The target is a bacterial protein N-acetyltransferase of the RimJ/RimL family.

Target sequence: MLRLRPYKSCDAEKISEWIKDEDVFVKWGGDHFGEFPITAGIIDDKYRQSNGDYKELDNFYPWIAIDDENRVVGHFIIRYIHDDNRILRFGWVIVDSTIRGKGYGAEMLRLGLKYAFELMDAKVVTIGVFENNDIAHECYKKIGFKDKEITEKEPFNIIEMELKREDYIA

Starting minibinder sequence: MDEEGESLRSEAYIMLFELFEAIKEFEEEEDEDESDEERRFRDMAIQQAEELEEVLEEGGDEQDLRNILKIARIQLRRFRRLRR

Here is the predicted structure of the unmutated complex.
């Protein structure tokens, strides 16, 4: 069973360890951080820069998933988009590479949806996935996200997905 | 003197205190008519308050404290809406 807690700077080391090769880096969206390879310092510096974009409300919420043994097993971020604090986006989703195929990614994101809709009062949650990343795309569909549009990008298009509050099942 | 760091840490302790008081109030009311939505929110708030307390007790730099405060503000805002 997973729990969520806020990201701490010390978690960046574990996250960087999960990004072992360039294929994972690209599918994760690592190009926003620079070039592969990625380091804990690069991740943490980026997250420090992302914090505090709004006067009275922050728009960047980095999360860590931990298991029953308090092991760090997953990471994602939530942020507001379109200058609307009820339209949230999940990003930089990743889980420990040694435990993939055990459903922890889906469990982590279901917890994220609970937080988004029930704590953060979200109206819509969005997520993007590269069109060549079938595993993540099928995972997001099973969670309840639906395809909405495609953003053209090289080398791979991004499938934009969303889940509306009225379709969210607790 | 690191006035900003002390202020932020003091704010985090105040927010966690308010979260604990809100949780205590829910538990002491013995409200058998609690809705499923209220119960789910209470359970989530208890879990999250315990995680925030652990982060604060283990120490953290200014950004760790800001992350705690962001979560605490959301939880307290939600509690205030449910209690009104």

All structures and binding effects described here are computed predictions, not laboratory measurements.

## Round 1: E51F

Problem: Binder E51, in helix 2, forms a salt bridge with target R3 and rests against R5. Is E51F predicted to be favourable or unfavourable for binding?

Solution: Neither; it looks neutral. The ring lies against target R5 and I66, and this packing may offset the lost salt bridge. The starting design remains the parent, the best design so far and the basis for each change.

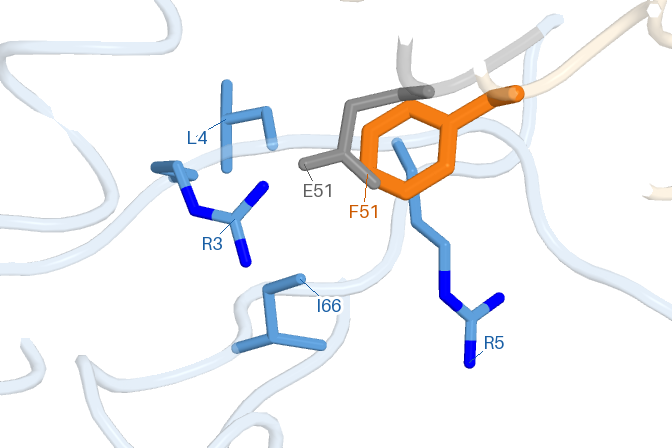
E51F beside target R3, R5 and I66, with the old side chain gray, the new one orange and target residues blue. The close-ups each come from a single predicted structure, whose polar contacts are dashed; the text follows the consensus of the predictions, so the two can differ.

## Round 2: D64N+K70R

Problem: In binder helix 3, D64 touches target K8 and hydrogen-bonds to the S9 backbone, while K70 meets target N51, D58, F60 and Y61. Is the predicted effect of D64N+K70R on affinity positive, negative or null?

Solution: Strongly negative. Both positions keep their partners, adding a hydrogen bond to target S9 and a salt bridge to D58, while binder Q48 loses its bond to target Y115. These mixed shifts do not readily explain the drop. The parent stays.

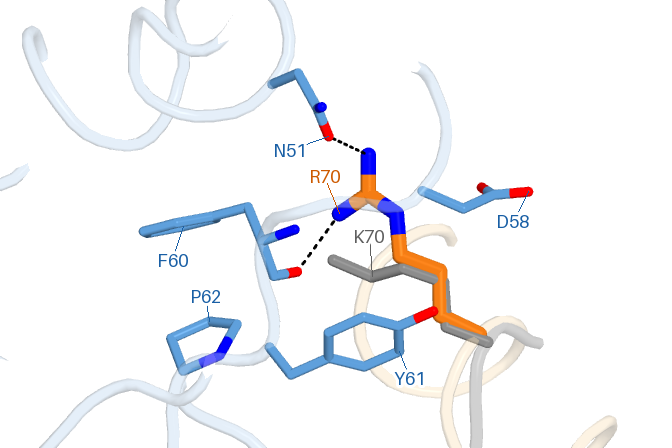
K70R with target N51, D58, F60 and Y61.

## Round 3: F41I+E51K

Problem: In binder helix 2, F41 leans on target L119, and E51 pairs with target R3. Is binding predicted to be preserved in F41I+E51K?

Solution: No, it is greatly reduced, and no reliable complex emerges. Lysine near target R3 and R5 plausibly brings charge repulsion, though F41I could also contribute. Neither change is kept.

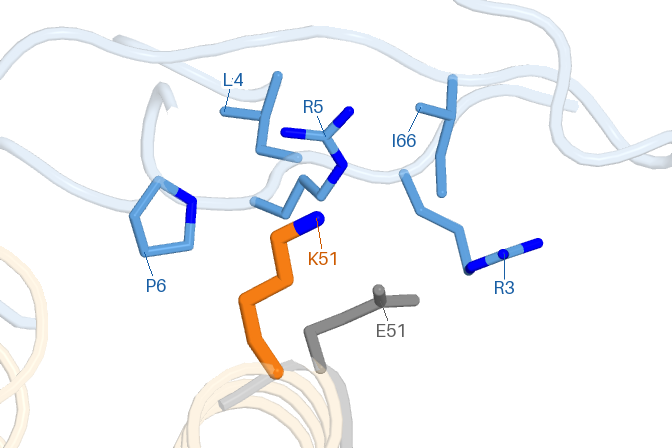
E51K overlaid on the parent's pose, near target R3 and R5.

## Round 4: Q75Y+R78L

Problem: In binder helix 3, Q75 touches target L119. Binder R78 bonds to the target's E118 backbone and pairs with D121, close to positively charged R165. Should Q75Y+R78L bind better or worse than the parent?

Solution: Much worse, by prediction, with no dependable placement on the target. Leucine cannot make either of arginine's polar bonds, and tyrosine may crowd its neighbours, but their effects cannot be separated. The parent stays.

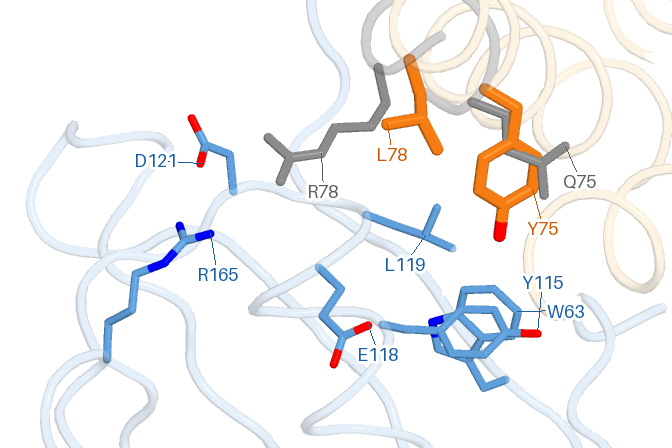
Q75Y+R78L overlaid on the parent's pose, near target E118, L119, D121 and R165.

## Round 5: F41R+I71P

Problem: Binder F41 contacts target L119, and binder I71, in helix 3, sits against target P6 and W63. Is F41R+I71P predicted to improve on the parent?

Solution: No, it is a large step backward, and the binder's position becomes uncertain. Proline probably disrupts the helix, while arginine puts a charge beside a nonpolar partner. Both are discarded.

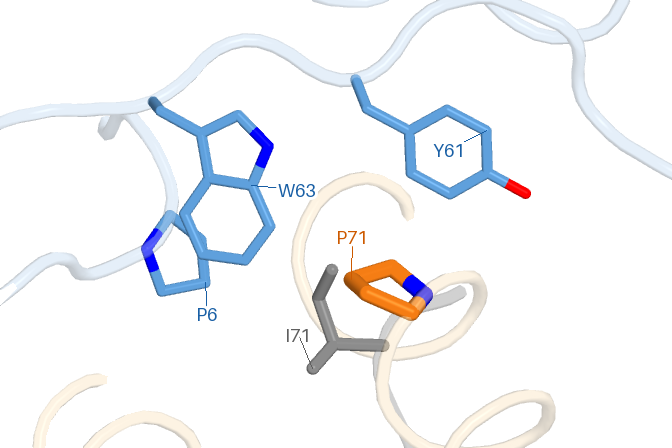
I71P overlaid on the parent's pose, near target P6, Y61 and W63.

## Round 6: D61E+N67D

Problem: Binder loop residue D61 forms a salt bridge with target R48. Binder N67, in helix 3, bonds to the target's Y7 backbone and touches P62. Can I order D61E+N67D without expecting to lose binding?

Solution: No, predicted binding drops sharply, leaving no trustworthy structure to inspect. Aspartate lacks asparagine's hydrogen-bond donor, which the target backbone may need; the longer glutamate could also fit poorly. The parent stays.

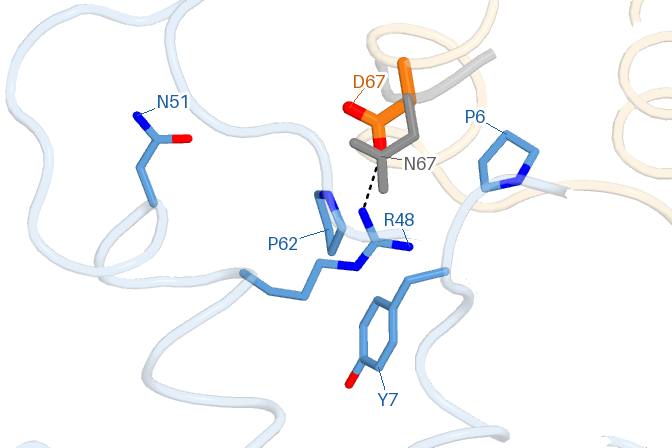
N67D with target P6, Y7 and P62.

## Round 7: F41L+K70F

Problem: Binder F41 touches target L119. Binder K70 lies along target D58 and Y61, bonding to N51 and the F60 backbone. State whether F41L+K70F is favourable or unfavourable for predicted binding.

Solution: Very unfavourable, and no convincing bound arrangement appears. Phenylalanine offers neither lysine's charge nor its side-chain hydrogen bonds, a plausible cause, although F41L may share responsibility. Neither is kept.

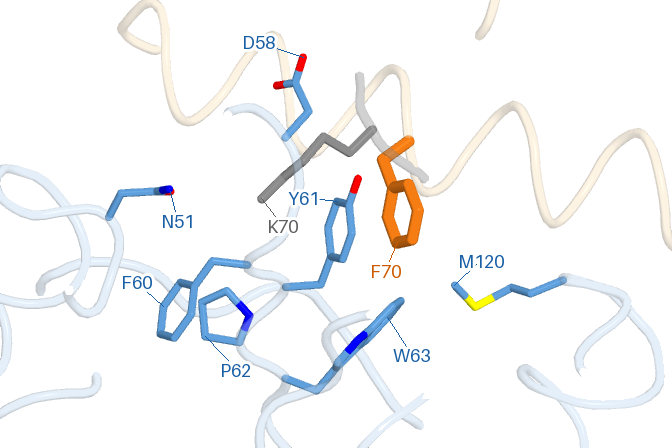
K70F with target N51, D58, F60 and Y61.

## Round 8: E51R

Problem: Binder E51 presents a negative charge to target R3 and R5. Is the computed effect of E51R on affinity positive, negative or null?

Solution: Strongly negative, with the docking left uncertain. This single change suggests that the target's arginines repel a positive residue here, consistent with round 3 and with the tolerance for uncharged phenylalanine. The parent stays.

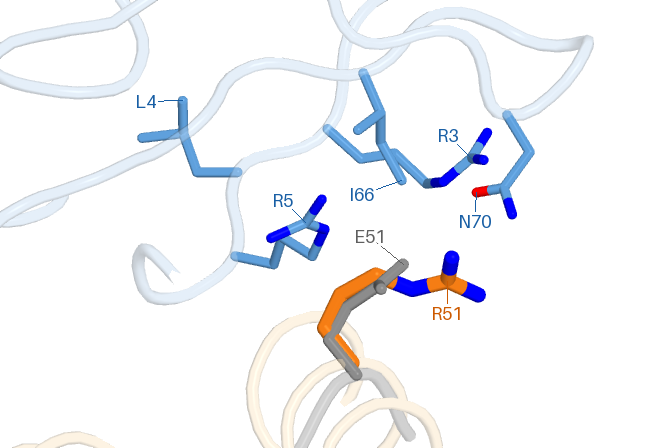
E51R with target R3, R5 and I66.

## Round 9: R78K

Problem: Binder R78 engages the target's E118 backbone and D121, but sits near the like charge of target R165. Is predicted binding preserved with R78K?

Solution: Preserved and improved. Lysine keeps both polar bonds, touches target L119 and is no longer close to R165, which probably eases repulsion. Binder Q47 also gains a bond to the target's L4 backbone. Binder Q48 loses its bond to target Y115, as in round 2, so that loss need not be harmful. R78K joins the parent.

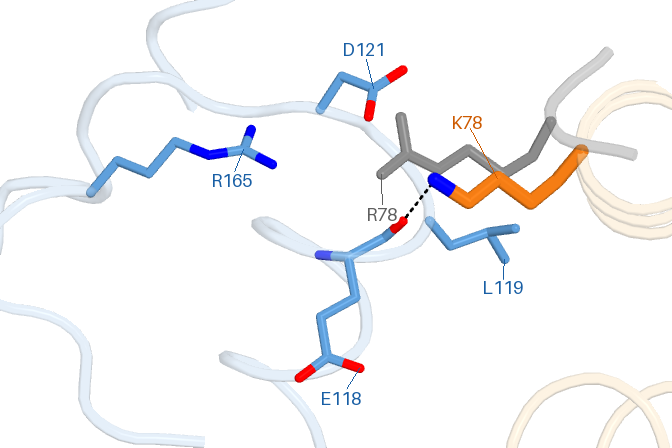
R78K with target E118, L119, D121 and R165.

## Round 10: E51D+I68K

Problem: Binder E51 now pairs with target R5, and binder I68, in helix 3, rests on target P6. I am considering ordering E51D+I68K. Is it expected to bind better or worse than the parent?

Solution: Far worse. Aspartate pairs with target R3 instead, and lysine still reaches target P6, but binder I71 loses contact with that proline. A charge on this nonpolar patch may be costly, though neither change is tested alone. The parent stays.

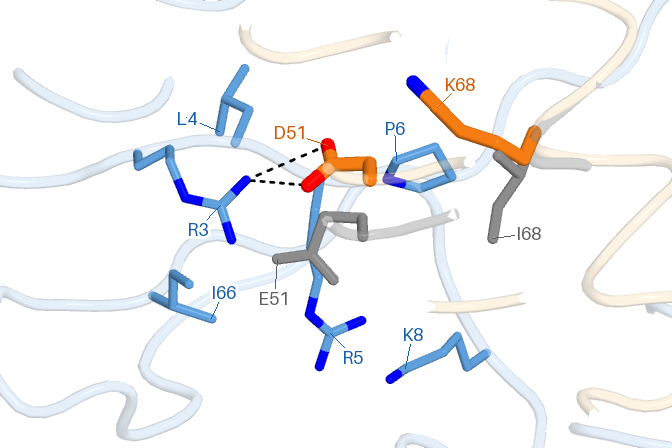
E51D+I68K with target R3, R5, P6 and K8.

## Round 11: Q47L+K70A

Problem: Binder Q47, in helix 2, bonds to the target's L4 backbone. Binder K70 contacts target D58, Y61 and the F60 backbone. Is Q47L+K70A a predicted improvement?

Solution: No, a step backward. Leucine finds no lasting partner, and alanine retains only target Y61. Losing hydrogen bonds to the target backbone at both sites may explain the decline. Neither change is kept.

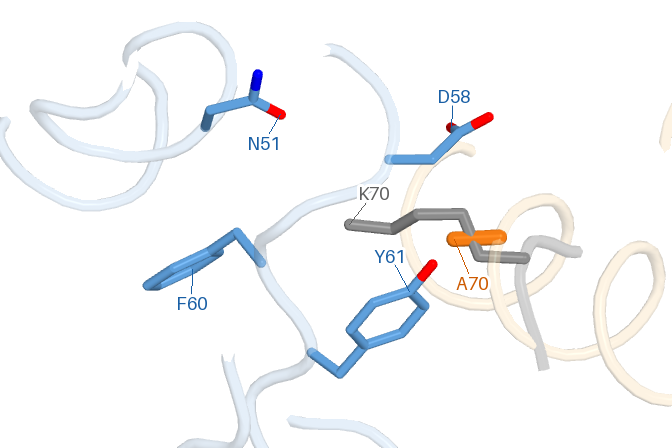
K70A with target D58, F60 and Y61.

## Round 12: E54H+I74S

Problem: Binder E54, in helix 2, grazes target K8, while binder I74, in helix 3, nestles against target Y61 and L119. Can I order E54H+I74S without worrying about binding?

Solution: No, modelled binding falls steeply. The binder shifts, histidine makes no consistent contact, and serine only brushes target Y61 and Y80. Lost hydrophobic packing is a likely cause, though E54H may contribute. The parent stays.

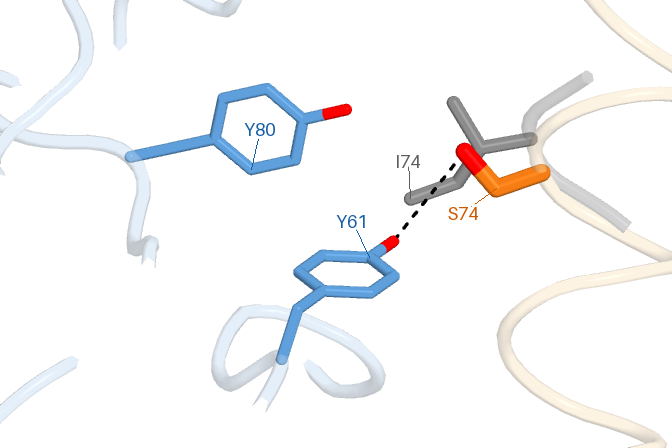
I74S near target Y61 and Y80, with the parent overlaid on the new pose.

## Round 13: Q47E+E51F

Problem: Binder Q47 bonds to the target's L4 backbone, and binder E51 pairs with target R5. State whether Q47E+E51F is predicted to be favourable or unfavourable.

Solution: Favourable. Binder E47 forms a salt bridge with target R3 and a hydrogen bond with Y115, while binder F51 covers target R5 and I66. Farther away, binder E37 pairs with target R165. E51F alone looks neutral in round 1, suggesting that the gain comes from Q47E or from the combination. Both join the parent.

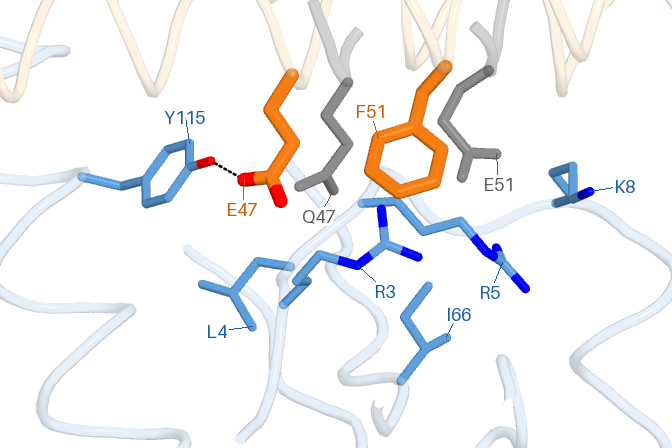
Q47E+E51F with target R3, R5, I66 and Y115.

## Round 14: Q63N+D64G

Problem: Early in helix 3, binder Q63 hydrogen-bonds to target S9, D44, N51 and the R48 backbone, and touches Y47. Binder D64 meets target K8 and the S9 backbone. Is predicted binding preserved in Q63N+D64G?

Solution: Preserved and improved. Asparagine retains target D44 and R48, while glycine just skims target Y7 and K8. Binder D61 switches from target R48 to the S9 backbone, and binder F51 trades target I66 for P6 and K8. Smaller residues may let their neighbours settle better, but the thinner local contacts do not explain the gain. Both changes are carried forward.

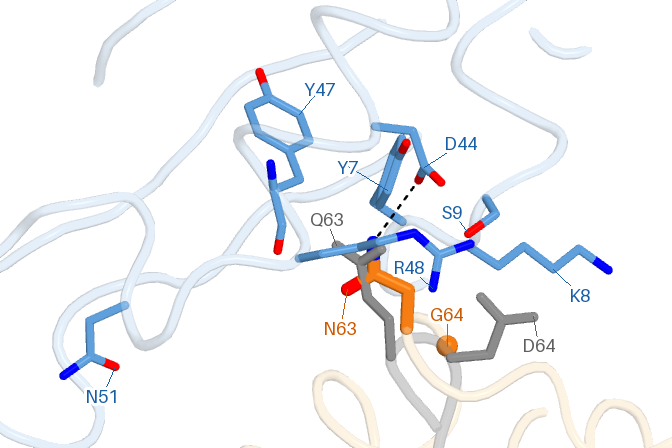
Q63N+D64G with target K8, S9, D44 and R48.

## Round 15: G64A+I74V

Problem: Binder G64 lightly contacts target Y7 and K8, and binder I74 rests against target Y61 and L119. Should G64A+I74V bind better or worse than the parent?

Solution: Worse; predicted binding drops greatly. Alanine touches target K8, and valine reaches target Y61, L119 and M120. These contacts offer no clear explanation, and this round cannot separate the changes. The parent stays.

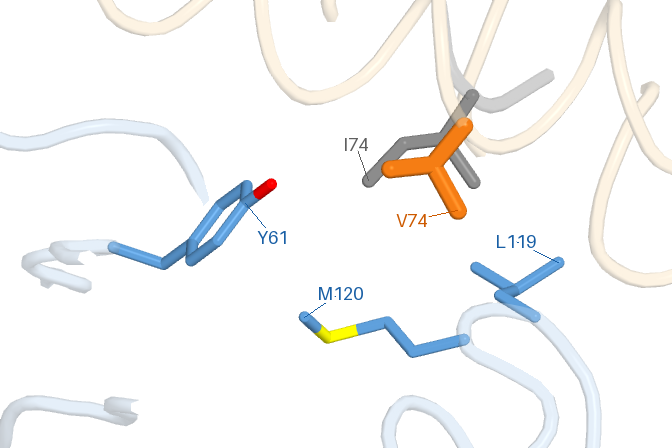
I74V with target Y61, L119 and M120.

## Round 16: R73K+Q75F

Problem: In binder helix 3, R73 has no stable target partner, and Q75 touches target L119. Is R73K+Q75F predicted to be an improvement?

Solution: No, roughly equal. Lysine remains unengaged and phenylalanine still meets target L119, so the larger nonpolar surface apparently adds little. Neither change is kept.

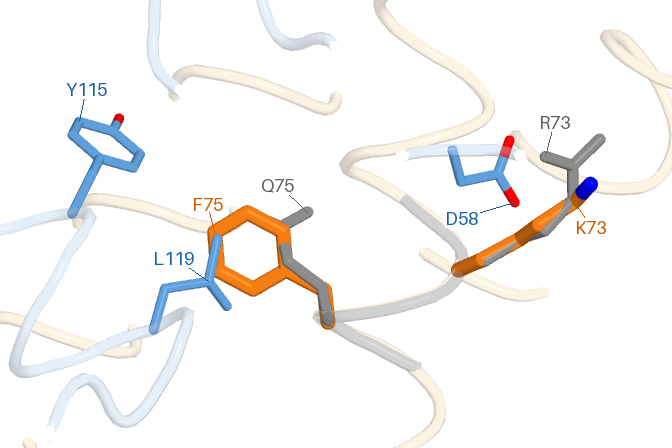
R73K+Q75F with target D58, Y115 and L119.

## Round 17: I74V

Problem: Binder I74 spans target Y61 and L119. Can I order I74V alone without expecting to lose binding?

Solution: No, computed binding drops sharply. Valine again contacts target Y61, L119 and M120, while binder E47 loses its hydrogen bond to target Y115. Isoleucine's extra carbon may set the fit across the interface, and its removal could be enough to explain round 15. The parent keeps I74.

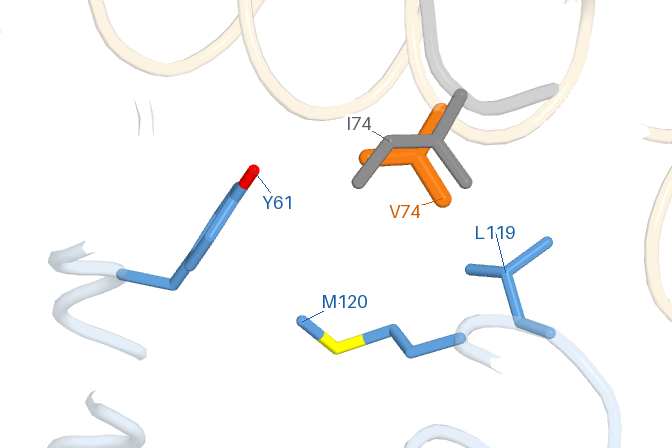
I74V beside target Y61, L119 and M120.

## Round 18: F41V+G64A

Problem: Binder F41 leans on target L119, and binder G64 grazes target Y7 and K8. Is the predicted effect of F41V+G64A on affinity positive, negative or null?

Solution: Essentially null. Valine only brushes target E118, and alanine meets target K8. Binder M44 and K78 pick up contact with target L119, perhaps compensating for the missing ring. This tolerance further implicates I74V in round 15. The parent stays.

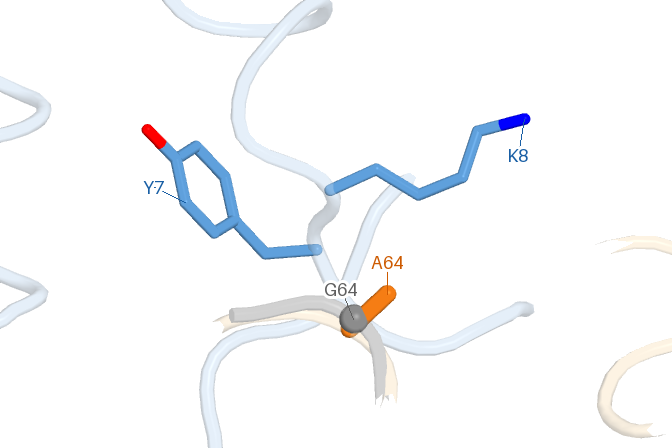
G64A with target Y7 and K8.

## What the predictions favour

The best design is the parent from round 14, carrying Q47E+E51F+Q63N+D64G+R78K. It is predicted to bind far better than the start, with a confidently modelled interface.

Final sequence: MDEEGESLRSEAYIMLFELFEAIKEFEEEEDEDESDEERRFRDMAIEQAEFLEEVLEEGGDENGLRNILKIARIQLRKFRRLRR

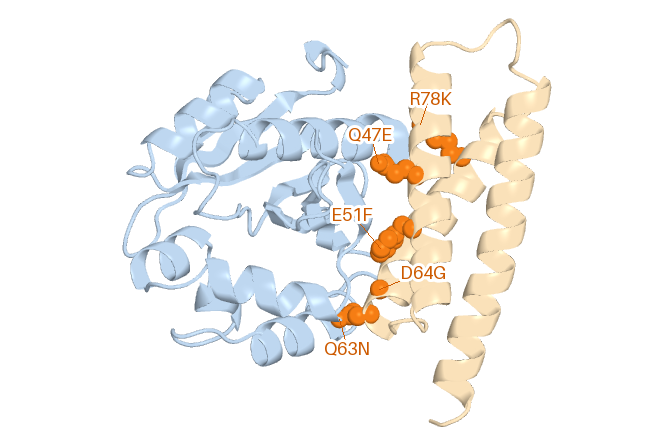
The final complex, with the target pale blue, the binder pale orange and side chains that differ from the start as orange spheres.

The predictions favour a hydrophobic centre: binder M44 against target Y115, and binder I68, I71 and I74 across target P6, Y61, W63 and L119. The evidence is clearest for isoleucine at 74, where even valine is costly. Binder positions 41, 73 and 75 appear more forgiving, each accepting a substitution in a paired change.

Around that centre, the favoured design sets glutamate at binder position 47 against target R3, and phenylalanine at 51 over target R5. Lysine is preferred to arginine at 78, reaching target D121 while staying clear of R165. Asparagine at 63 and glycine at 64 are favoured together. Binder N67 and K70 hydrogen-bond to the target backbone and seem worth keeping, although their replacements appear only in pairs.

The predictions argue against positive charge at binder position 51 and a smaller side chain at 74. More tentatively, they discourage charge at 68, proline at 71 and a nonpolar residue at 70 or 78.